A nanobody against a bacterial BFN domain-containing protein

This site on a bacterial BFN domain-containing protein poses a mixed chemical problem. Nonpolar side chains lie among charged residues and exposed backbone, so a binder must cover greasy surface while compensating polar groups for the water they lose.

Target sequence: MVLVELSKIIIDEKRQDQIIVLKEKNGDRQFPIIIGFLEASSIKMKLSGIEVPRPMTHDLLIAVIEGLGAKIDKLIIDKLVDNTFHAKLELALENGNVRRIDCRPSDGVAMVVRSKAEIYVEEEVLKKTAFLKQ

Starting nanobody: QWQLVESGGGLVQAGGSLRLSCTASGFRIGNHPNGWYRQTAGNEREWVAFIWFPGELDYADSVKGRFTISRDNAKNTVYLQMNSLKPEDTAVYYCATTRIKPDRDTAPQFYWGQGTPVTVSS

In silico complex, binder last:
Amino acid sequence: MVLVELSKIIIDEKRQDQIIVLKEKNGDRQFPIIIGFLEASSIKMKLSGIEVPRPMTHDLLIAVIEGLGAKIDKLIIDKLVDNTFHAKLELALENGNVRRIDCRPSDGVAMVVRSKAEIYVEEEVLKKTAFLKQ
Amino acid sequence: QWQLVESGGGLVQAGGSLRLSCTASGFRIGNHPNGWYRQTAGNEREWVAFIWFPGELDYADSVKGRFTISRDNAKNTVYLQMNSLKPEDTAVYYCATTRIKPDRDTAPQFYWGQGTPVTVSS
Repeated sequence: MVLVELSKIIIDEKRQDQIIVLKEKNGDRQFPIIIGFLEASSIKMKLSGIEVPRPMTHDLLIAVIEGLGAKIDKLIIDKLVDNTFHAKLELALENGNVRRIDCRPSDGVAMVVRSKAEIYVEEEVLKKTAFLKQ
Repeated sequence: QWQLVESGGGLVQAGGSLRLSCTASGFRIGNHPNGWYRQTAGNEREWVAFIWFPGELDYADSVKGRFTISRDNAKNTVYLQMNSLKPEDTAVYYCATTRIKPDRDTAPQFYWGQGTPVTVSS
């Protein structure tokens, strides 16, 4: 697994398809994921420090996880199947057990930016899709 | 069918300039991220320059300050202005575009031109 971080969010309000770019933390490979406007907006609002008066969907998901006594350990982008990225949200339970919950990378990133968890990508996924090098 | 046709490659002395052009057909170039890659023999294609929405530009560190990417949507063409060329810039240059579809959490689909060779002599 390769440690990555969110490098860019590219939003065009006239389009339904938005782009996030993830970058190797200790390297120069980058890769894009095409995501929806709502997920991109959720990520950008959190990173911009916007405080909302009522919890939005991703805020609620954090509250549910924490209310059940679990904690987000990491997001793992583990597969690229038919051009679609798959991910797992890895949770630590109070009893020390670990659960991996299937999710879209877009939702996973929205959860990670709210919880200080790290993002990982499997090497095979990064090899298949890395196209920016800086 | 989506097609990309590169032109403007050739032989140039070090310190010289070339302007590469890539004309798209079958789609509008301005609706998609696009850019330039290059490849030397025995190596993987290397990213050079890229245009994102809405005109956000990225360059590889090796070409910053020397190369300029631009796009003319009316001519359906993306350009690479290459200045202060060095022998290490010798490569086959490929135009690329990424098809972005309204789909969930996908990788962009790459479309490539045939490539245009650039040789920079010392």

All structures and binding outcomes here are computed, and none is measured. Numbering runs sequentially along each chain, without an antibody scheme, and residues are the binder's unless assigned to the target. Each trial is compared with the baseline, the best design so far.

What does F53E/I100H do to binding? Predicted binding is about the same, so the baseline stays. In CDR2, Phe53's packing against target Arg15 and Ile19 gives way to a salt bridge with that arginine. In CDR3, His100 keeps isoleucine's contacts with target Ile19 and Ile34 but loses Asp17. Pro54 also reaches target Ile10, and gains may offset losses.

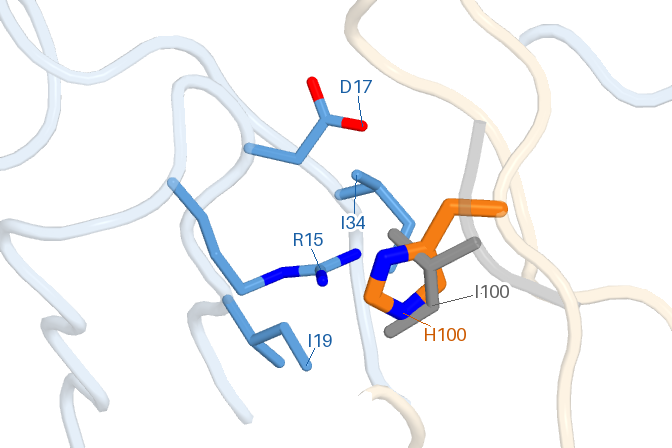
I100H, with the old side chain gray, the new one orange, and target Arg15, Asp17, Ile19 and Ile34 blue. Throughout, dashed lines are the polar contacts of just the one model drawn; the description keeps to bonds found in a majority of the models.

Would you keep D105I or drop it? Drop it; predicted binding suffers. Asp105 in CDR3 pairs its backbone with target Ile34 and Phe85 and hydrogen-bonds to target Ser106. The variant cannot be placed reliably, but losing a side chain that accepts hydrogen bonds is a plausible cause.

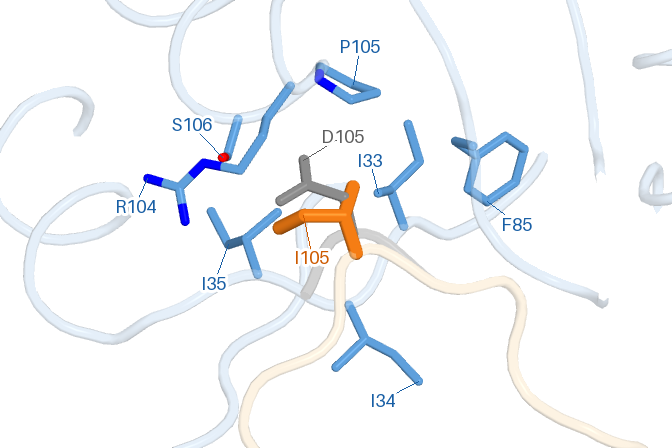
D105I beside target Ile34, Phe85, Arg104 and Ser106.

How does P54N fare against the baseline? It fares better in the model and is carried forward. Pro54 in CDR2 has no lasting contact, whereas Asn54 rests against target Ile10 and hydrogen-bonds to the backbone of target Ile11. Phe53 also reaches target Ile10. The amide probably helps by satisfying exposed backbone.

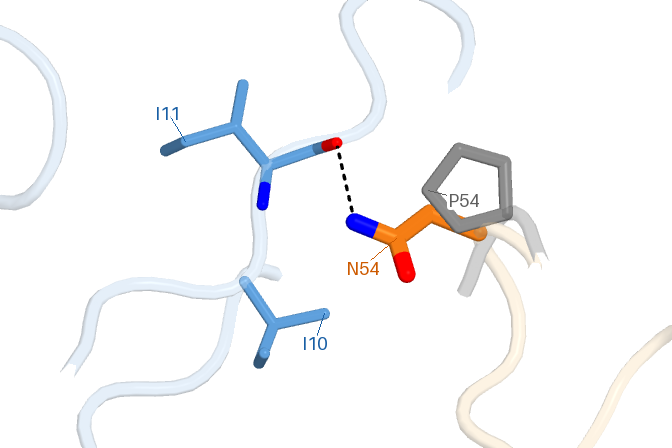
P54N beside target Ile10 and Ile11.

What is the consequence of I100R? Predicted binding is greatly reduced, and the mutation is dropped. Ile100 lies against target Asp17, Ile19 and Ile34, while the variant has no dependable pose. A long, charged side chain may suit this largely nonpolar patch less than isoleucine or histidine does.

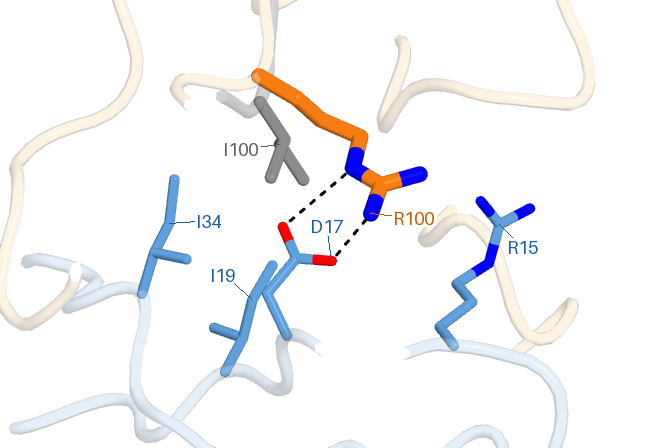
I100R beside target Asp17, Ile19 and Ile34.

Would you keep W52F/R104S? No; modelled binding suffers. Trp52 in CDR2 spans target Ile10, Ile19, Val21, Phe131 and Leu132, of which phenylalanine retains only Ile10. In CDR3, Ser104 removes a positive charge near the target's own Arg104 but gives up packing against target Gly36. Either mutation could be responsible.

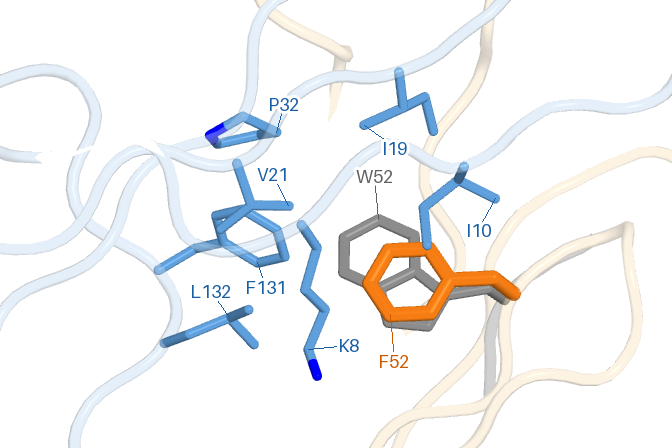
W52F beside target Ile10, Ile19, Val21, Phe131 and Leu132.

How does T98L compare? It is predicted to bind better and becomes the baseline. Thr98 in CDR3 makes no consistent contact, but Leu98 reaches target Phe131, which framework Tyr37 stops packing against. The larger, nonpolar leucine probably covers the ring well.

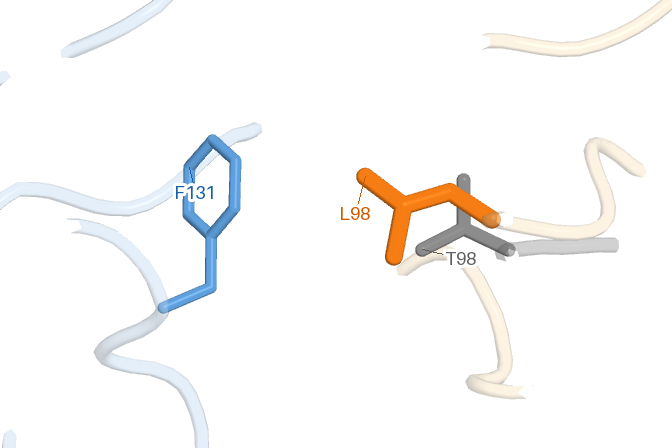
T98L beside target Phe131.

What does F50I/T106A do to binding? It enhances predicted binding, and both mutations are kept. In CDR2, Phe50's contact with target Phe131 becomes a glancing one between Ile50 and target Leu132. In CDR3, Ala106 retains the backbone bond to target Ile34 but loses target Asn83 and Thr84. These thinner contacts do not explain the gain.

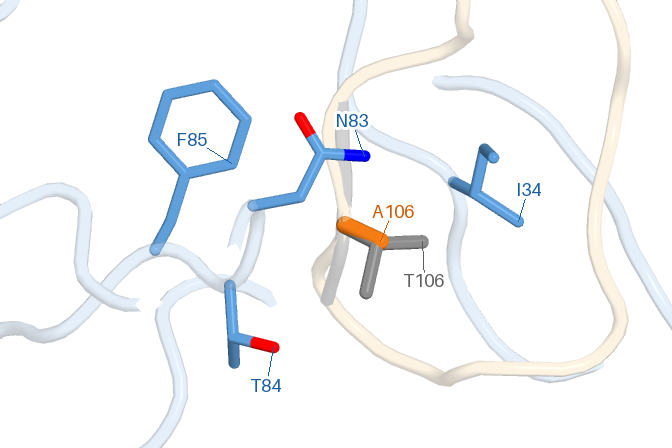
T106A beside target Ile34, Asn83 and Thr84.

Should F53L/R104K stay or go? It goes; computed binding suffers badly. Phe53 touches target Ile10, Asp12, Arg15, Gln18 and Ile19, of which leucine keeps only Arg15. Lys104 merely grazes target Gly36, where arginine packs, and Asn31 loses its backbone bond to target Arg15. The missing ring may matter, though its effect is not isolated.

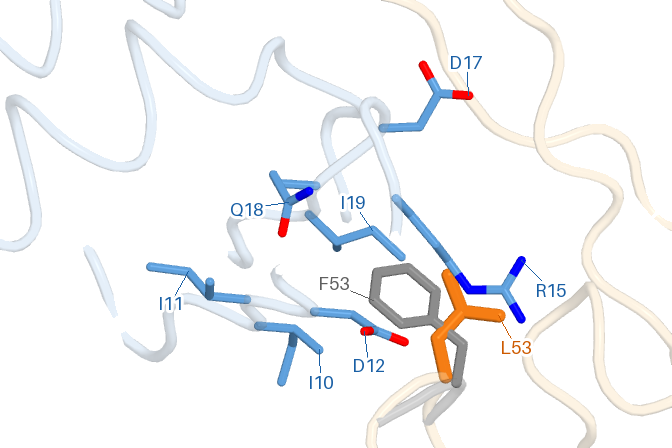
F53L beside target Ile10, Asp12, Arg15, Gln18 and Ile19.

How does W52I/N54F fare? It fares far worse in the prediction and is dropped. In the baseline, Trp52 covers target Ile10, Ile19, Val21 and Leu132, and Asn54 bonds to target Ile11. The variant's pose is uncertain, but removing both a broad ring and an amide may undermine CDR2's fit.

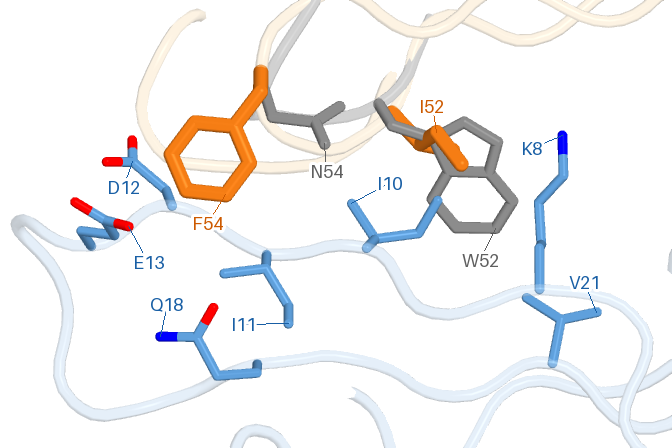
W52I/N54F laid onto the earlier design's pose, beside target Ile10, Ile11, Asp12 and Val21.

What follows from N31W/F110P? Predicted binding is enhanced, giving a new baseline. In CDR1, Trp31 keeps asparagine's backbone bond to target Arg15 and adds packing against it. In CDR3, Pro110 touches target Phe131, as phenylalanine does, and may stiffen the loop. Ile50 gains packing with target Leu132, and Gln109 with target Asn83. Neither mutation can be credited alone.

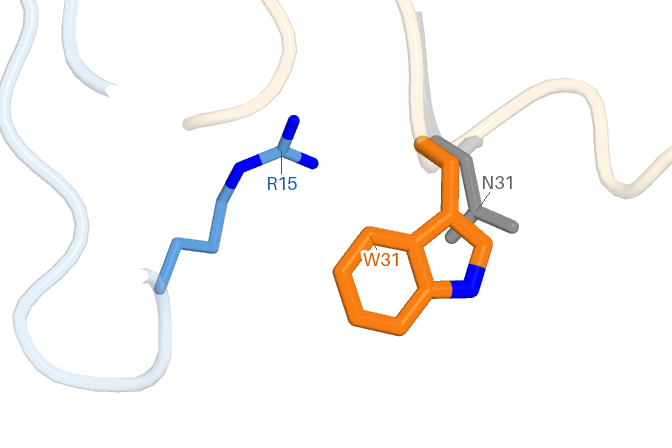
N31W beside target Arg15.

Would you keep P33I or drop it? Drop it; binding is expected to suffer. This CDR1 position goes from brushing target Ile19 to packing against it, but Glu56 loses its salt bridge with target Lys8. Proline may help hold the neighbouring loops in place.

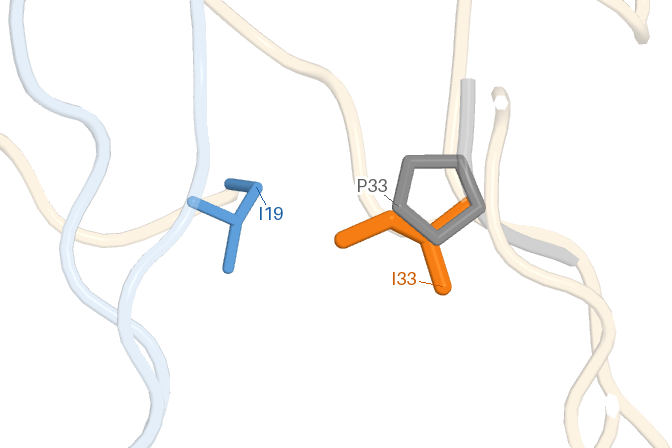
P33I beside target Ile19.

How does K101P/A106T compare? It fares better in the model, and both mutations are adopted. Restored Thr106 regains target Asn83 and Thr84, while Pro101 in CDR3, like lysine, hardly meets the target. Binder Arg104 gains target Asp17 and Ile35, and Ile100 loses target Ile19. Proline may shape the loop, but the two effects cannot be separated.

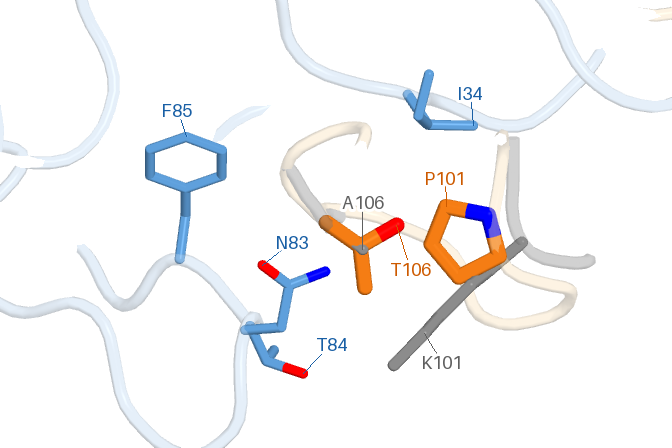
K101P/A106T beside target Ile34, Asn83, Thr84 and Phe85.

What does W31D/W52Y do to binding? Predicted binding is essentially unaltered, and the baseline stands. Asp31 keeps the backbone bond to target Arg15 without the packing. Of tryptophan's partners, Tyr52 retains only target Ile10, and Asp58 and Asp61 lose bonds to target Lys8 and Gln134, respectively. New contacts from Pro33 to target Ile19 and Glu56 to target Ile10 may compensate.

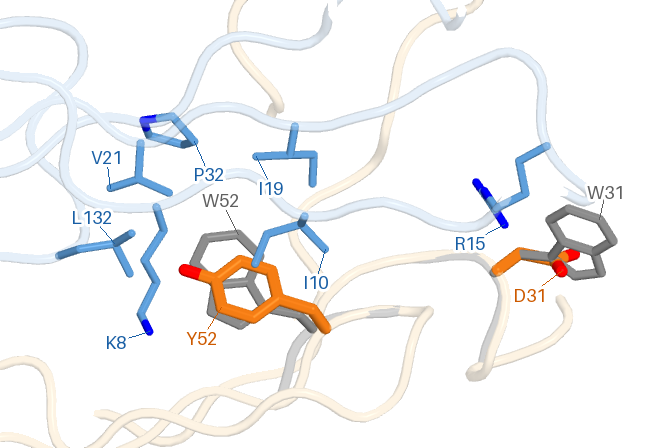
W31D/W52Y beside target Ile10, Arg15, Ile19, Val21 and Leu132.

Would you keep E56Q/T106Y? No; modelled binding falls sharply. Neutral Gln56 in CDR2 loses glutamate's salt bridge with target Lys8. Tyr106 keeps the backbone bond but shifts its packing from target Thr84 to Ile34. Lost charge pairing, added bulk or both could explain the fall.

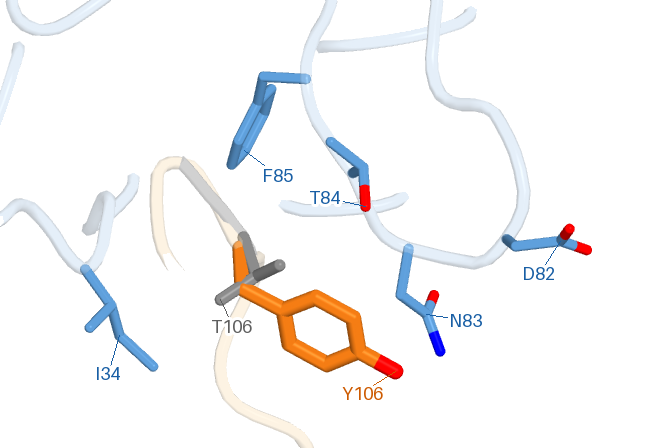
T106Y beside target Ile34, Asn83 and Thr84.

How does W31E/N54Y fare? It is predicted to fare far worse and is set aside. Glu31 scarcely reaches target Arg15, losing the bond and packing there. Tyr54 exchanges target Ile10 and the Ile11 hydrogen bond for contact with target Asp12, and Phe53 loses target Ile10 and Gln18. Gains elsewhere, including a salt bridge from Glu44 to target Lys133, apparently fall short.

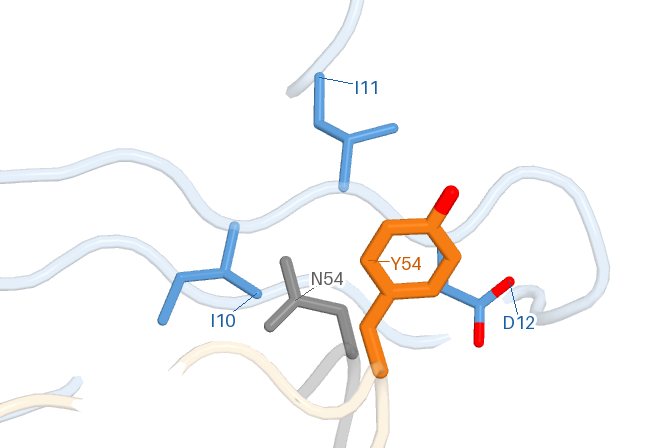
N54Y beside target Ile10, Ile11 and Asp12.

What is the consequence of F53W/D105F? Computed binding is greatly reduced, so the baseline stays. Trp53 covers much the same surface as phenylalanine. Phe105 keeps the backbone pairing but loses aspartate's salt bridge with target Arg104 and its hydrogen bonds to target Ser106. Together with D105I, this suggests that the carboxylate matters, although Trp53 may contribute.

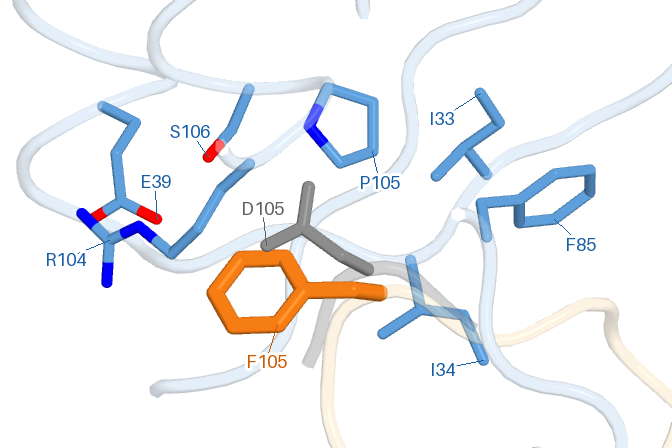
D105F beside target Ile34, Phe85, Arg104 and Ser106.

Would you keep W31D/Q109E or drop it? Either way; predicted binding hardly shifts, and the baseline is retained. Asp31 again holds only the backbone bond to target Arg15, Glu109 in CDR3 loosens glutamine's contact with target Asn83, and Asp61 loses a hydrogen bond to target Gln134. The lost contacts appear dispensable here.

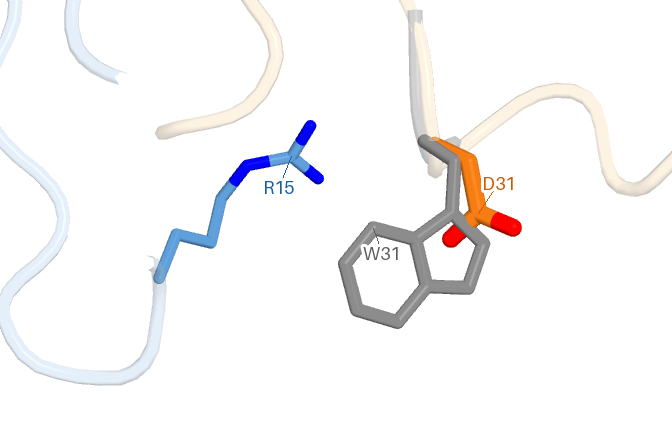
W31D beside target Arg15.

The best design overall carries N31W/F50I/P54N/T98L/K101P/F110P and is predicted to bind far better than the start.

Final nanobody: QWQLVESGGGLVQAGGSLRLSCTASGFRIGWHPNGWYRQTAGNEREWVAIIWFNGELDYADSVKGRFTISRDNAKNTVYLQMNSLKPEDTAVYYCATLRIPPDRDTAPQPYWGQGTPVTVSS

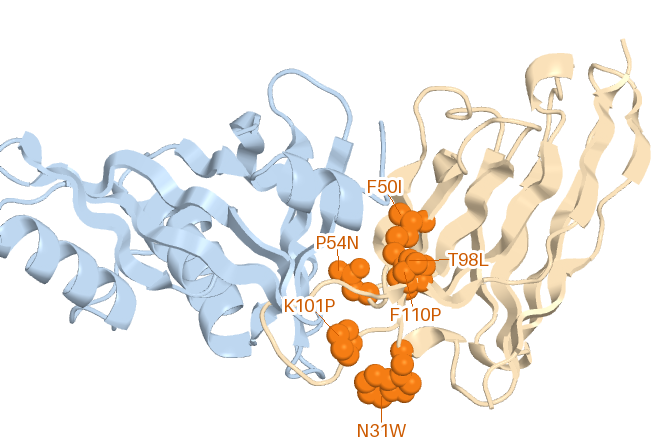
The final complex, with the target pale blue, the binder pale orange and side chains that differ from the start as orange spheres.

What does this target want from a binder? The predictions favor a CDR3 whose backbone at positions 105 to 107 pairs with target Ile34, Asn83 and Phe85, with Asp105 facing target Arg104 and Ser106. They favor nonpolar Leu98 and Ile100, and proline at 33. In CDR2, they favor aromatic rings at 52 and 53 around target Ile10 and Ile19, Asn54 bonding to the target backbone, and an acid at 56 near target Lys8, though only position 54 is tested alone. Position 31 accepts tryptophan or aspartate, both of which keep the backbone bond to target Arg15.

The predictions argue against arginine at 100, isoleucine at 33 and nonpolar side chains at 105. Less certainly, because the mutations come in pairs, they also disfavor aliphatic residues at 52 or 53 and aromatic rings at 54 or 106.